Side-chain choices in a minibinder against a putative pre-16S rRNA nuclease

This site on the putative pre-16S rRNA nuclease asks a binder to cover exposed hydrophobic side chains that lie among arginines and aspartates. Burying the greasy surface is favorable, but it also draws water away from nearby charges, which then need suitable partners. All structures and binding outcomes described here are computed predictions, not experimental measurements.

The target sequence is: MLERIIGLDVGDKWLGVALSDPMGIIARPLVVLERRDDFSDSETVIKLVNEYQAGKVVIGLPRLMSGHIGNQAEHVQHFASQVASLTDVPVLFQDERFSTADAQEIMKTNRKKKKAFFKQRDDAVAAAVILQDFLDQNRPAGGFS

The series of variants starts from this 82-residue minibinder: PSPAEILIERVMDFLSEPEDIEYREKHLPDDLKKRYKKIYKKVSSEKFDKMTEEEKEELFRELKPWFVEYLKARLRYLRANR

Modelled complex:
Amino acid sequence: MLERIIGLDVGDKWLGVALSDPMGIIARPLVVLERRDDFSDSETVIKLVNEYQAGKVVIGLPRLMSGHIGNQAEHVQHFASQVASLTDVPVLFQDERFSTADAQEIMKTNRKKKKAFFKQRDDAVAAAVILQDFLDQNRPAGGFS
Amino acid sequence: PSPAEILIERVMDFLSEPEDIEYREKHLPDDLKKRYKKIYKKVSSEKFDKMTEEEKEELFRELKPWFVEYLKARLRYLRANR
Repeated sequence: MLERIIGLDVGDKWLGVALSDPMGIIARPLVVLERRDDFSDSETVIKLVNEYQAGKVVIGLPRLMSGHIGNQAEHVQHFASQVASLTDVPVLFQDERFSTADAQEIMKTNRKKKKAFFKQRDDAVAAAVILQDFLDQNRPAGGFS
Repeated sequence: PSPAEILIERVMDFLSEPEDIEYREKHLPDDLKKRYKKIYKKVSSEKFDKMTEEEKEELFRELKPWFVEYLKARLRYLRANR
């Protein structure tokens, strides 16, 4: 079955969306949606699944470096279960663990002024990274990539 | 068009947006800029349409790892500047 895959970065305020090509090789940022509530947002995800004929939904699961599930990950799991209840399309997780170096770099720099220059596609970049990692980890060996 | 050509085109279309051009020109690390310039010359040349499927596949094998690094660099920049 030919399938695109949708990737999601579930935040408190924003839902980042990425989309794969039909061969499942390249992920690109698609759109950023403002969060309303889990049910309304899940309905919007289902509309995207239908529009792009996606065969999977991949959601980033932010784990602590210890591997434990924190509060943010629990909220993501709840949202994912809501999406899964509305579709027969598989809803899968892609683990995200922040390295100590990445976390330290983020903490050193906070420039609220530059936030006004970001476009919606830029905010979907995290979803694209999540989806790309999933595609690279799950691509069949020996095929054209 | 071949699968490689389609994939190359999708990446290049994404990179043609103004915010991506600005990021590449002003903020992309120099090593990634240099690698991109080499790839861009091949994609933008008149020779691109005349490449064999194998040549386009090899070009995509250069482009894809660069694009993954580009997305990750872009994400680090966005988070550092929020």

The binder mainly presents its first and fifth helices. Its L7, V11 and F60 cover a patch formed by target M23, I25, I26 and F144, while the fifth helix continues along the target helix bearing V125, V129 and D136. Each step makes a substitution in the template, meaning the best design so far.

The first step is R10G, in the binder's first helix, where the arginine sits close to another positive side chain, target R4. The variant is a better predicted binder and becomes the template. Glycine makes no lasting contact, and far away binder A80 leaves target T109. Since glycine is ordinarily unfavorable in a helix, the gain probably comes from removing an ill-placed positive charge.

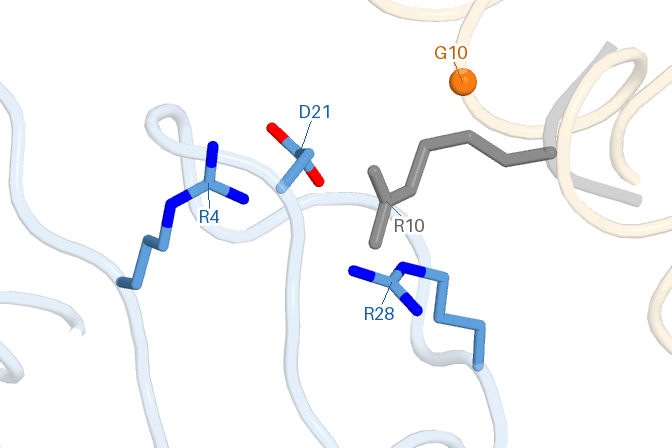
R10G with target R4, D21 and R28, showing the old side chain in gray, the new residue in orange and the target residues in blue. The close-ups each come from a single predicted structure, whose polar contacts are dashed; only those that persist from model to model count as bonds in the text.

R74Y changes the fifth helix. The arginine reaches target D122 and V125 in the starting model, but has no stable partner in the current template. The substitution comes out ahead in the prediction and is carried forward. The tyrosine lies against target R121 and V125, and binder L78 also meets R121. A neutral ring likely suits the valine and the hydrocarbon stem of R121 better than another flexible cation does.

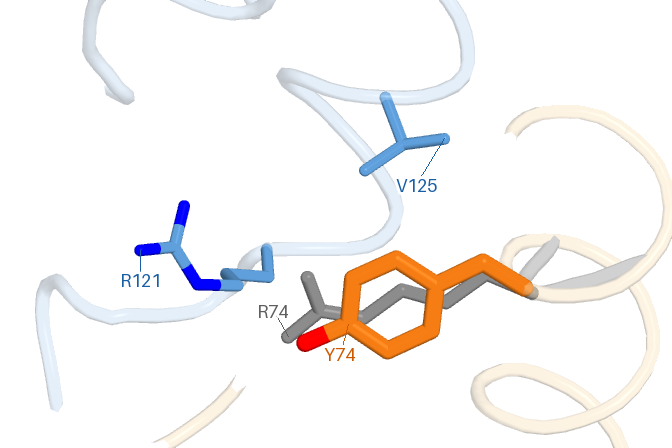
R74Y with target R121 and V125, the old binder superimposed on the new pose.

One turn back, L71Y replaces a leucine that rests on target P29. This is a much poorer predicted binder, so leucine stays. The tyrosine hydrogen-bonds to the backbone of target A27 and touches V125 and A128, but the P29 contact is gone. Binder K72 and Y74 lose target V129 and V125 respectively, while K72 and L75 now meet target I106. The larger ring seems to displace the helix, at a cost its hydrogen bond cannot repay.

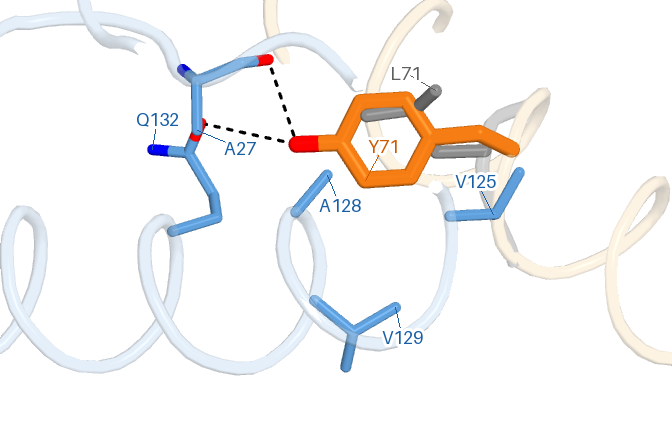
L71Y with target A27, V125, A128, V129 and Q132, the old binder superimposed on the new pose.

P3L alters the beginning of the first helix, where the proline touches target M23 and F144. It comes out behind in the prediction and is dropped. Leucine keeps both partners, but binder I6 loses M23, and binder L7 loses both M23 and F144. The branched side chain may be occupying this patch at the expense of its neighbors.

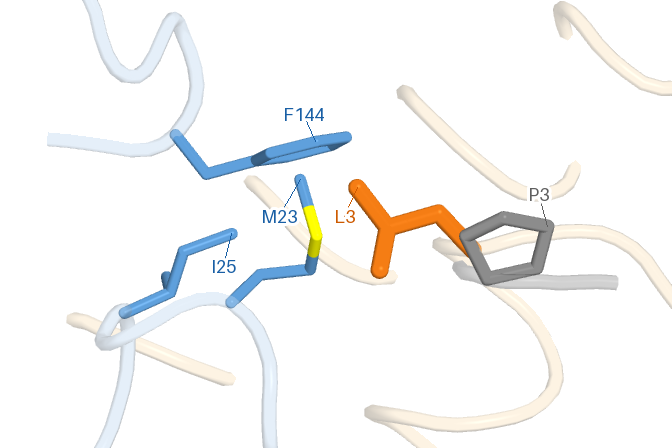
P3L beside target M23, I25 and F144.

At the binder's C terminus, R82I replaces an arginine that hydrogen-bonds to target N110 and lies against the similarly charged K114. Predicted binding is about the same, and the template stands. Isoleucine finds no regular partner. The lost hydrogen bond and the relieved repulsion may cancel, or this chain end may be too mobile to matter much.

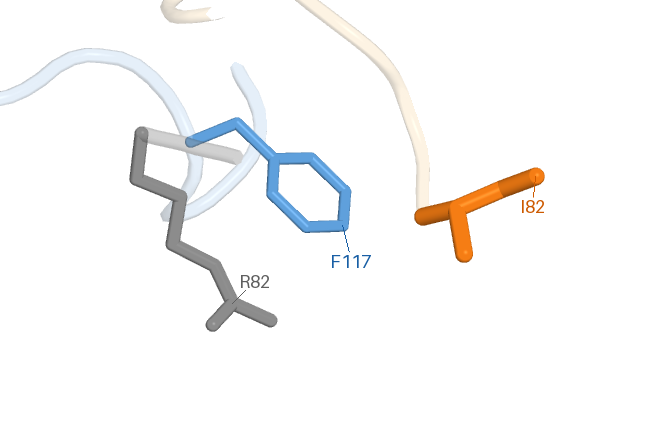
R82I with target F117, the old binder superimposed on the new pose.

K64R changes a fifth-helix lysine that lies across target I25 and I26 and forms a salt bridge with D136, close to the positive R139. The result is a poorer predicted binder and is not kept. Arginine retains I26, the salt bridge and the proximity to R139, but leaves I25. Elsewhere, binder E19 and Y74 lose their interactions with target R121. The broader charged group may fit less comfortably here, though the contacts do not clearly explain the decline.

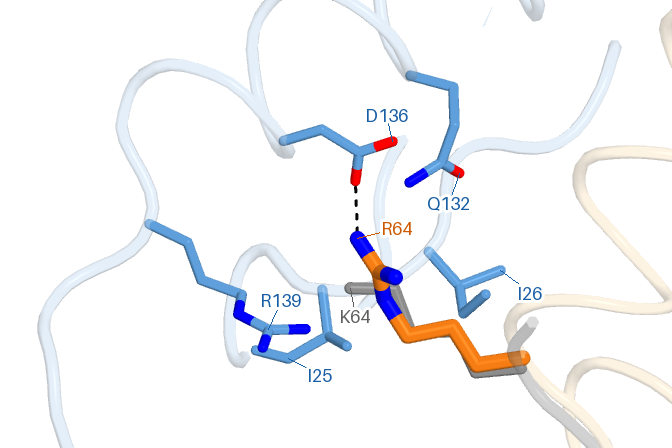
K64R among target I25, I26, Q132, D136 and R139.

K64N puts a short, neutral amide in place of the same lysine, with its contacts to target I25, I26 and D136. This variant comes out far behind in the prediction, and lysine remains. Asparagine only grazes target I25, I26, Q132 and R139, and binder I6 slips off target M23. It is probably too short either to cover the isoleucines or to reach D136.

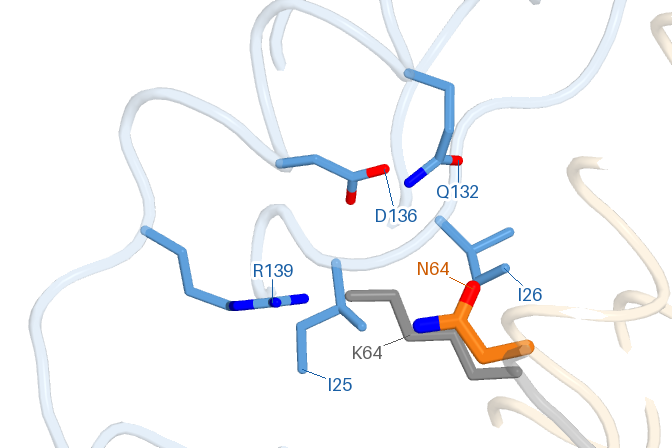
K64N among target I25, I26, Q132, D136 and R139.

With K64H, an imidazole ring replaces the lysine spanning the target's isoleucines and D136. The prediction is roughly level, leaving the template as it is. Histidine rests on target I26 and hydrogen-bonds to Q132 and D136, while binder F14 and E17 pick up target R28. A formal salt bridge thus appears dispensable at position 64 if a well-fitting side chain still touches I26 and offers D136 a polar partner.

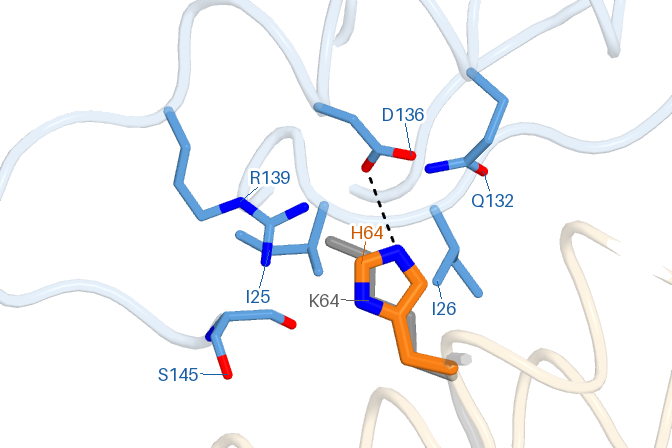
K64H with target I25, I26, Q132, D136, R139 and S145.

In the second helix, E19Q removes the charge from a glutamate paired with target R121. Predicted binding hardly moves, and the substitution is not adopted. Glutamine only brushes R121, and binder Y74 also loses touch with that arginine. The salt bridge seems to add little, as is common for ion pairs that compete with water.

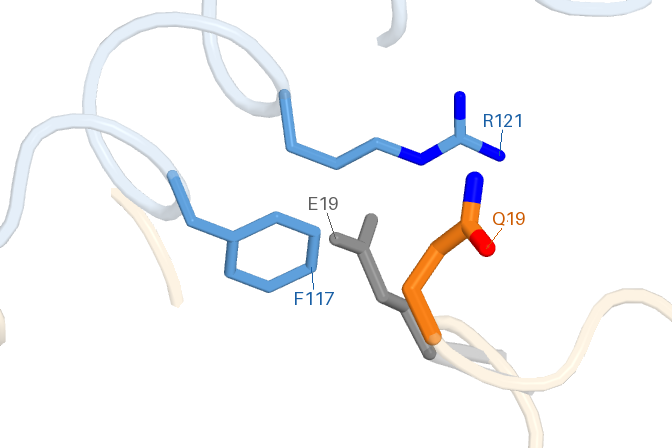
E19Q with target F117 and R121, the old binder superimposed on the new pose.

E17L lies in the loop before that helix, where the glutamate makes only glancing contact with target R121. The variant is about as good a predicted binder as the template, which is retained. Leucine settles on no target residue, and the interactions of binder E19 and Y74 with R121 lapse. Added hydrophobicity presumably earns nothing without a surface to bury it against.

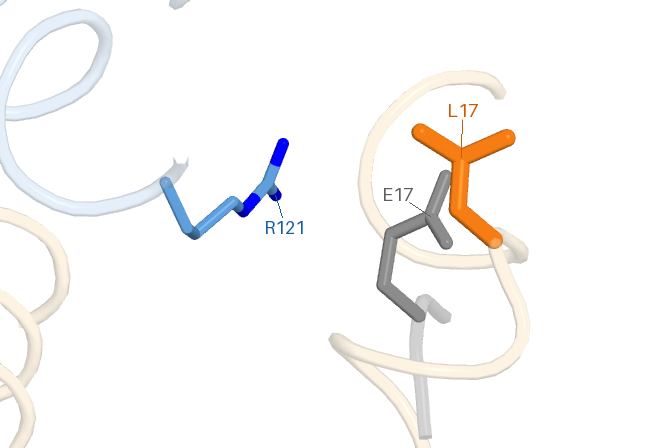
E17L near target R121.

G10F places an aromatic ring in the first helix, where the glycine scarcely reaches target R28. It comes out far ahead in the prediction and becomes the template. Phenylalanine nestles against target S20, D21, I26 and R28, and a backbone hydrogen bond links it to R28. Binder F14 and F67 also close onto that arginine. The ring likely fills vacant space without bringing back the original charge repulsion, and replacing glycine may steady the helix as well.

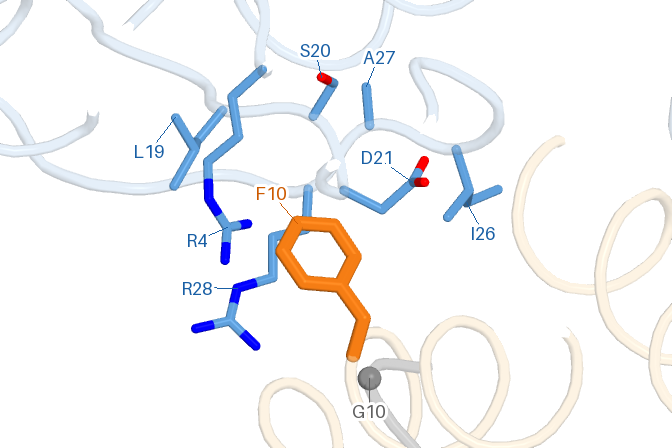
G10F with target R4, L19, S20, D21, I26, A27 and R28.

Near the end of the fifth helix, A80R lengthens an alanine that has no persistent target contact. The prediction is essentially unchanged, so alanine stays. Arginine just skims target E105. The charges are complementary, but so marginal an encounter probably provides little attraction.

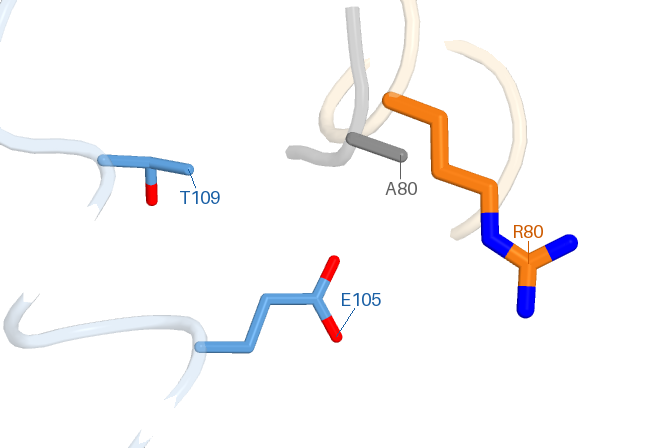
A80R near target E105 and T109.

F14V trims a first-helix phenylalanine that lies against target R28, P29 and R121. Variant and template come out about even in the prediction, and phenylalanine is retained. Valine keeps only R28. The ring's reach to P29 and R121 therefore seems expendable, at least with binder F10 in place one turn away.

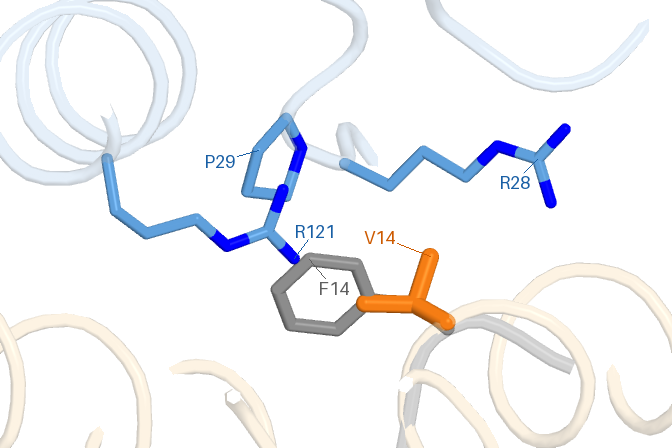
F14V with target R28, P29 and R121.

P3A returns to the proline opening the first helix, which in this template touches only target M23. Predicted binding stays about level, and the template is unchanged. Alanine also touches M23, while distant binder R79 gains a salt bridge to target D122. The proline ring itself is apparently unnecessary for this edge contact.

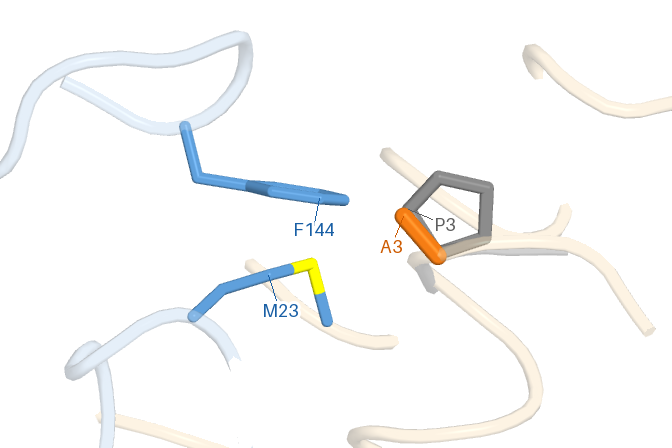
P3A beside target M23 and F144.

K26N shortens and neutralizes a lysine in the binder's second helix that has no regular partner on the target. The prediction shows no real difference, so the template keeps its lysine. Asparagine does not engage the target either, and this position probably lies too far from the interface for the exchange to matter.

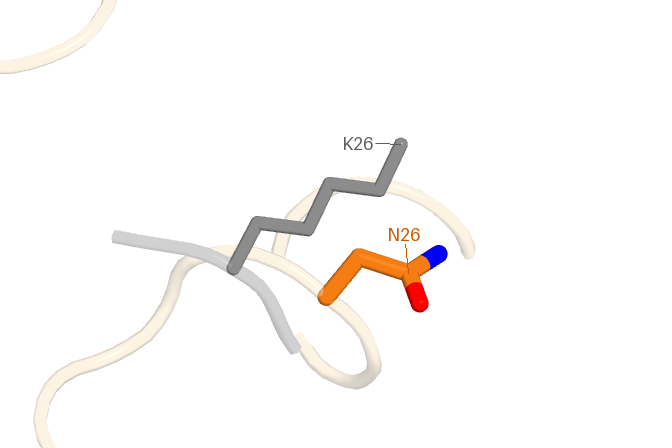
K26N in the binder, with no target residue near enough to be shown.

P3K exchanges the first-helix proline resting on target M23 for a long, charged side chain. It is neither a better nor a poorer predicted binder to any clear degree, and proline stays. Lysine maintains the M23 contact, presumably through its methylene groups, and binder R82 meets target K114. Size alone thus seems unlikely to explain the earlier leucine result, which may reflect branching or the different template in which it was tried.

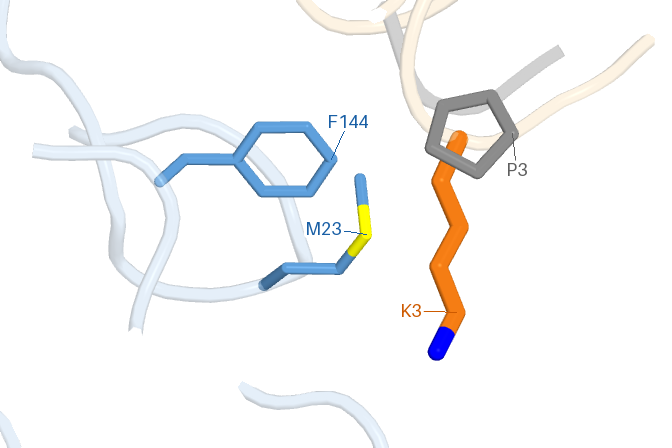
P3K beside target M23 and F144.

E19Q recurs, now in the template carrying F10, where the glutamate leans on target F117 and forms a salt bridge with R121. Predicted binding is again about the same, and glutamate is kept. Glutamine stays against R121 without the ion pair and leaves F117, while binder L78 picks up target F118. The same result in two templates suggests that this charge contributes little, perhaps because binder E17 and D20 are also within reach of R121.

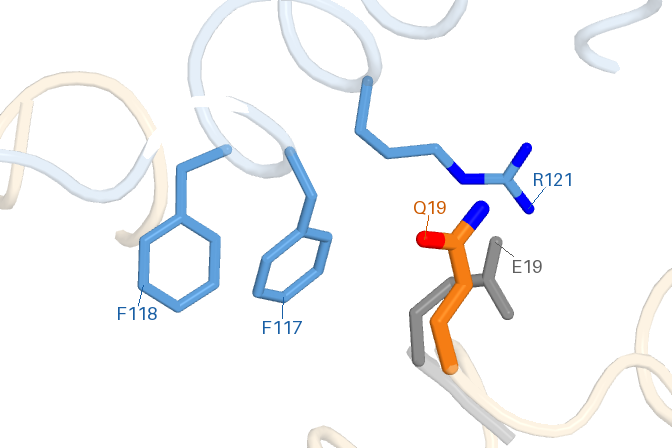
E19Q with target F117, F118 and R121.

The best design of the series differs from the start by R10F+R74Y, with position 10 having passed through glycine. It is a far better predicted binder than the starting design, and its interface is modelled with confidence.

Its sequence is: PSPAEILIEFVMDFLSEPEDIEYREKHLPDDLKKRYKKIYKKVSSEKFDKMTEEEKEELFRELKPWFVEYLKAYLRYLRANR

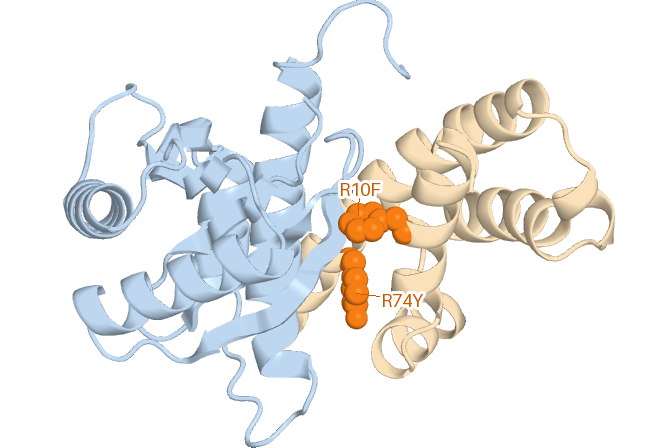
The whole final complex, with the target in pale blue, the binder in pale orange and the substituted side chains F10 and Y74 as orange spheres.

Against this target, the predictions favor two helices with closely fitted, largely hydrophobic faces. Binder I6, L7, V11, F60 and F67 cover the target's patch of M23, I25, I26 and F144, although none of them is varied here. Position 10 does best with a large neutral ring against target I26 and R28, and worst with a positive charge beside R4. Along the fifth helix, the predictions prefer tyrosine to arginine at 74, over target V125, and leucine to tyrosine at 71, on target P29. Position 64 is best served by a side chain that both rests on I26 and gives D136 a polar partner. Lysine and histidine do about equally well there, whereas arginine falls behind despite making both contacts.

The choices to avoid, as modelled, are arginine at 10, a bulky ring at 71, a short amide at 64 and leucine at 3, where proline, alanine and lysine are all tolerated. Position 14 accepts valine once F10 is present, and the single changes of charge at binder positions 17, 19, 26, 80 and 82 make little difference. What the predictions reward most is a side chain of the appropriate size in the middle of the interface, filling the available space without displacing its neighbors.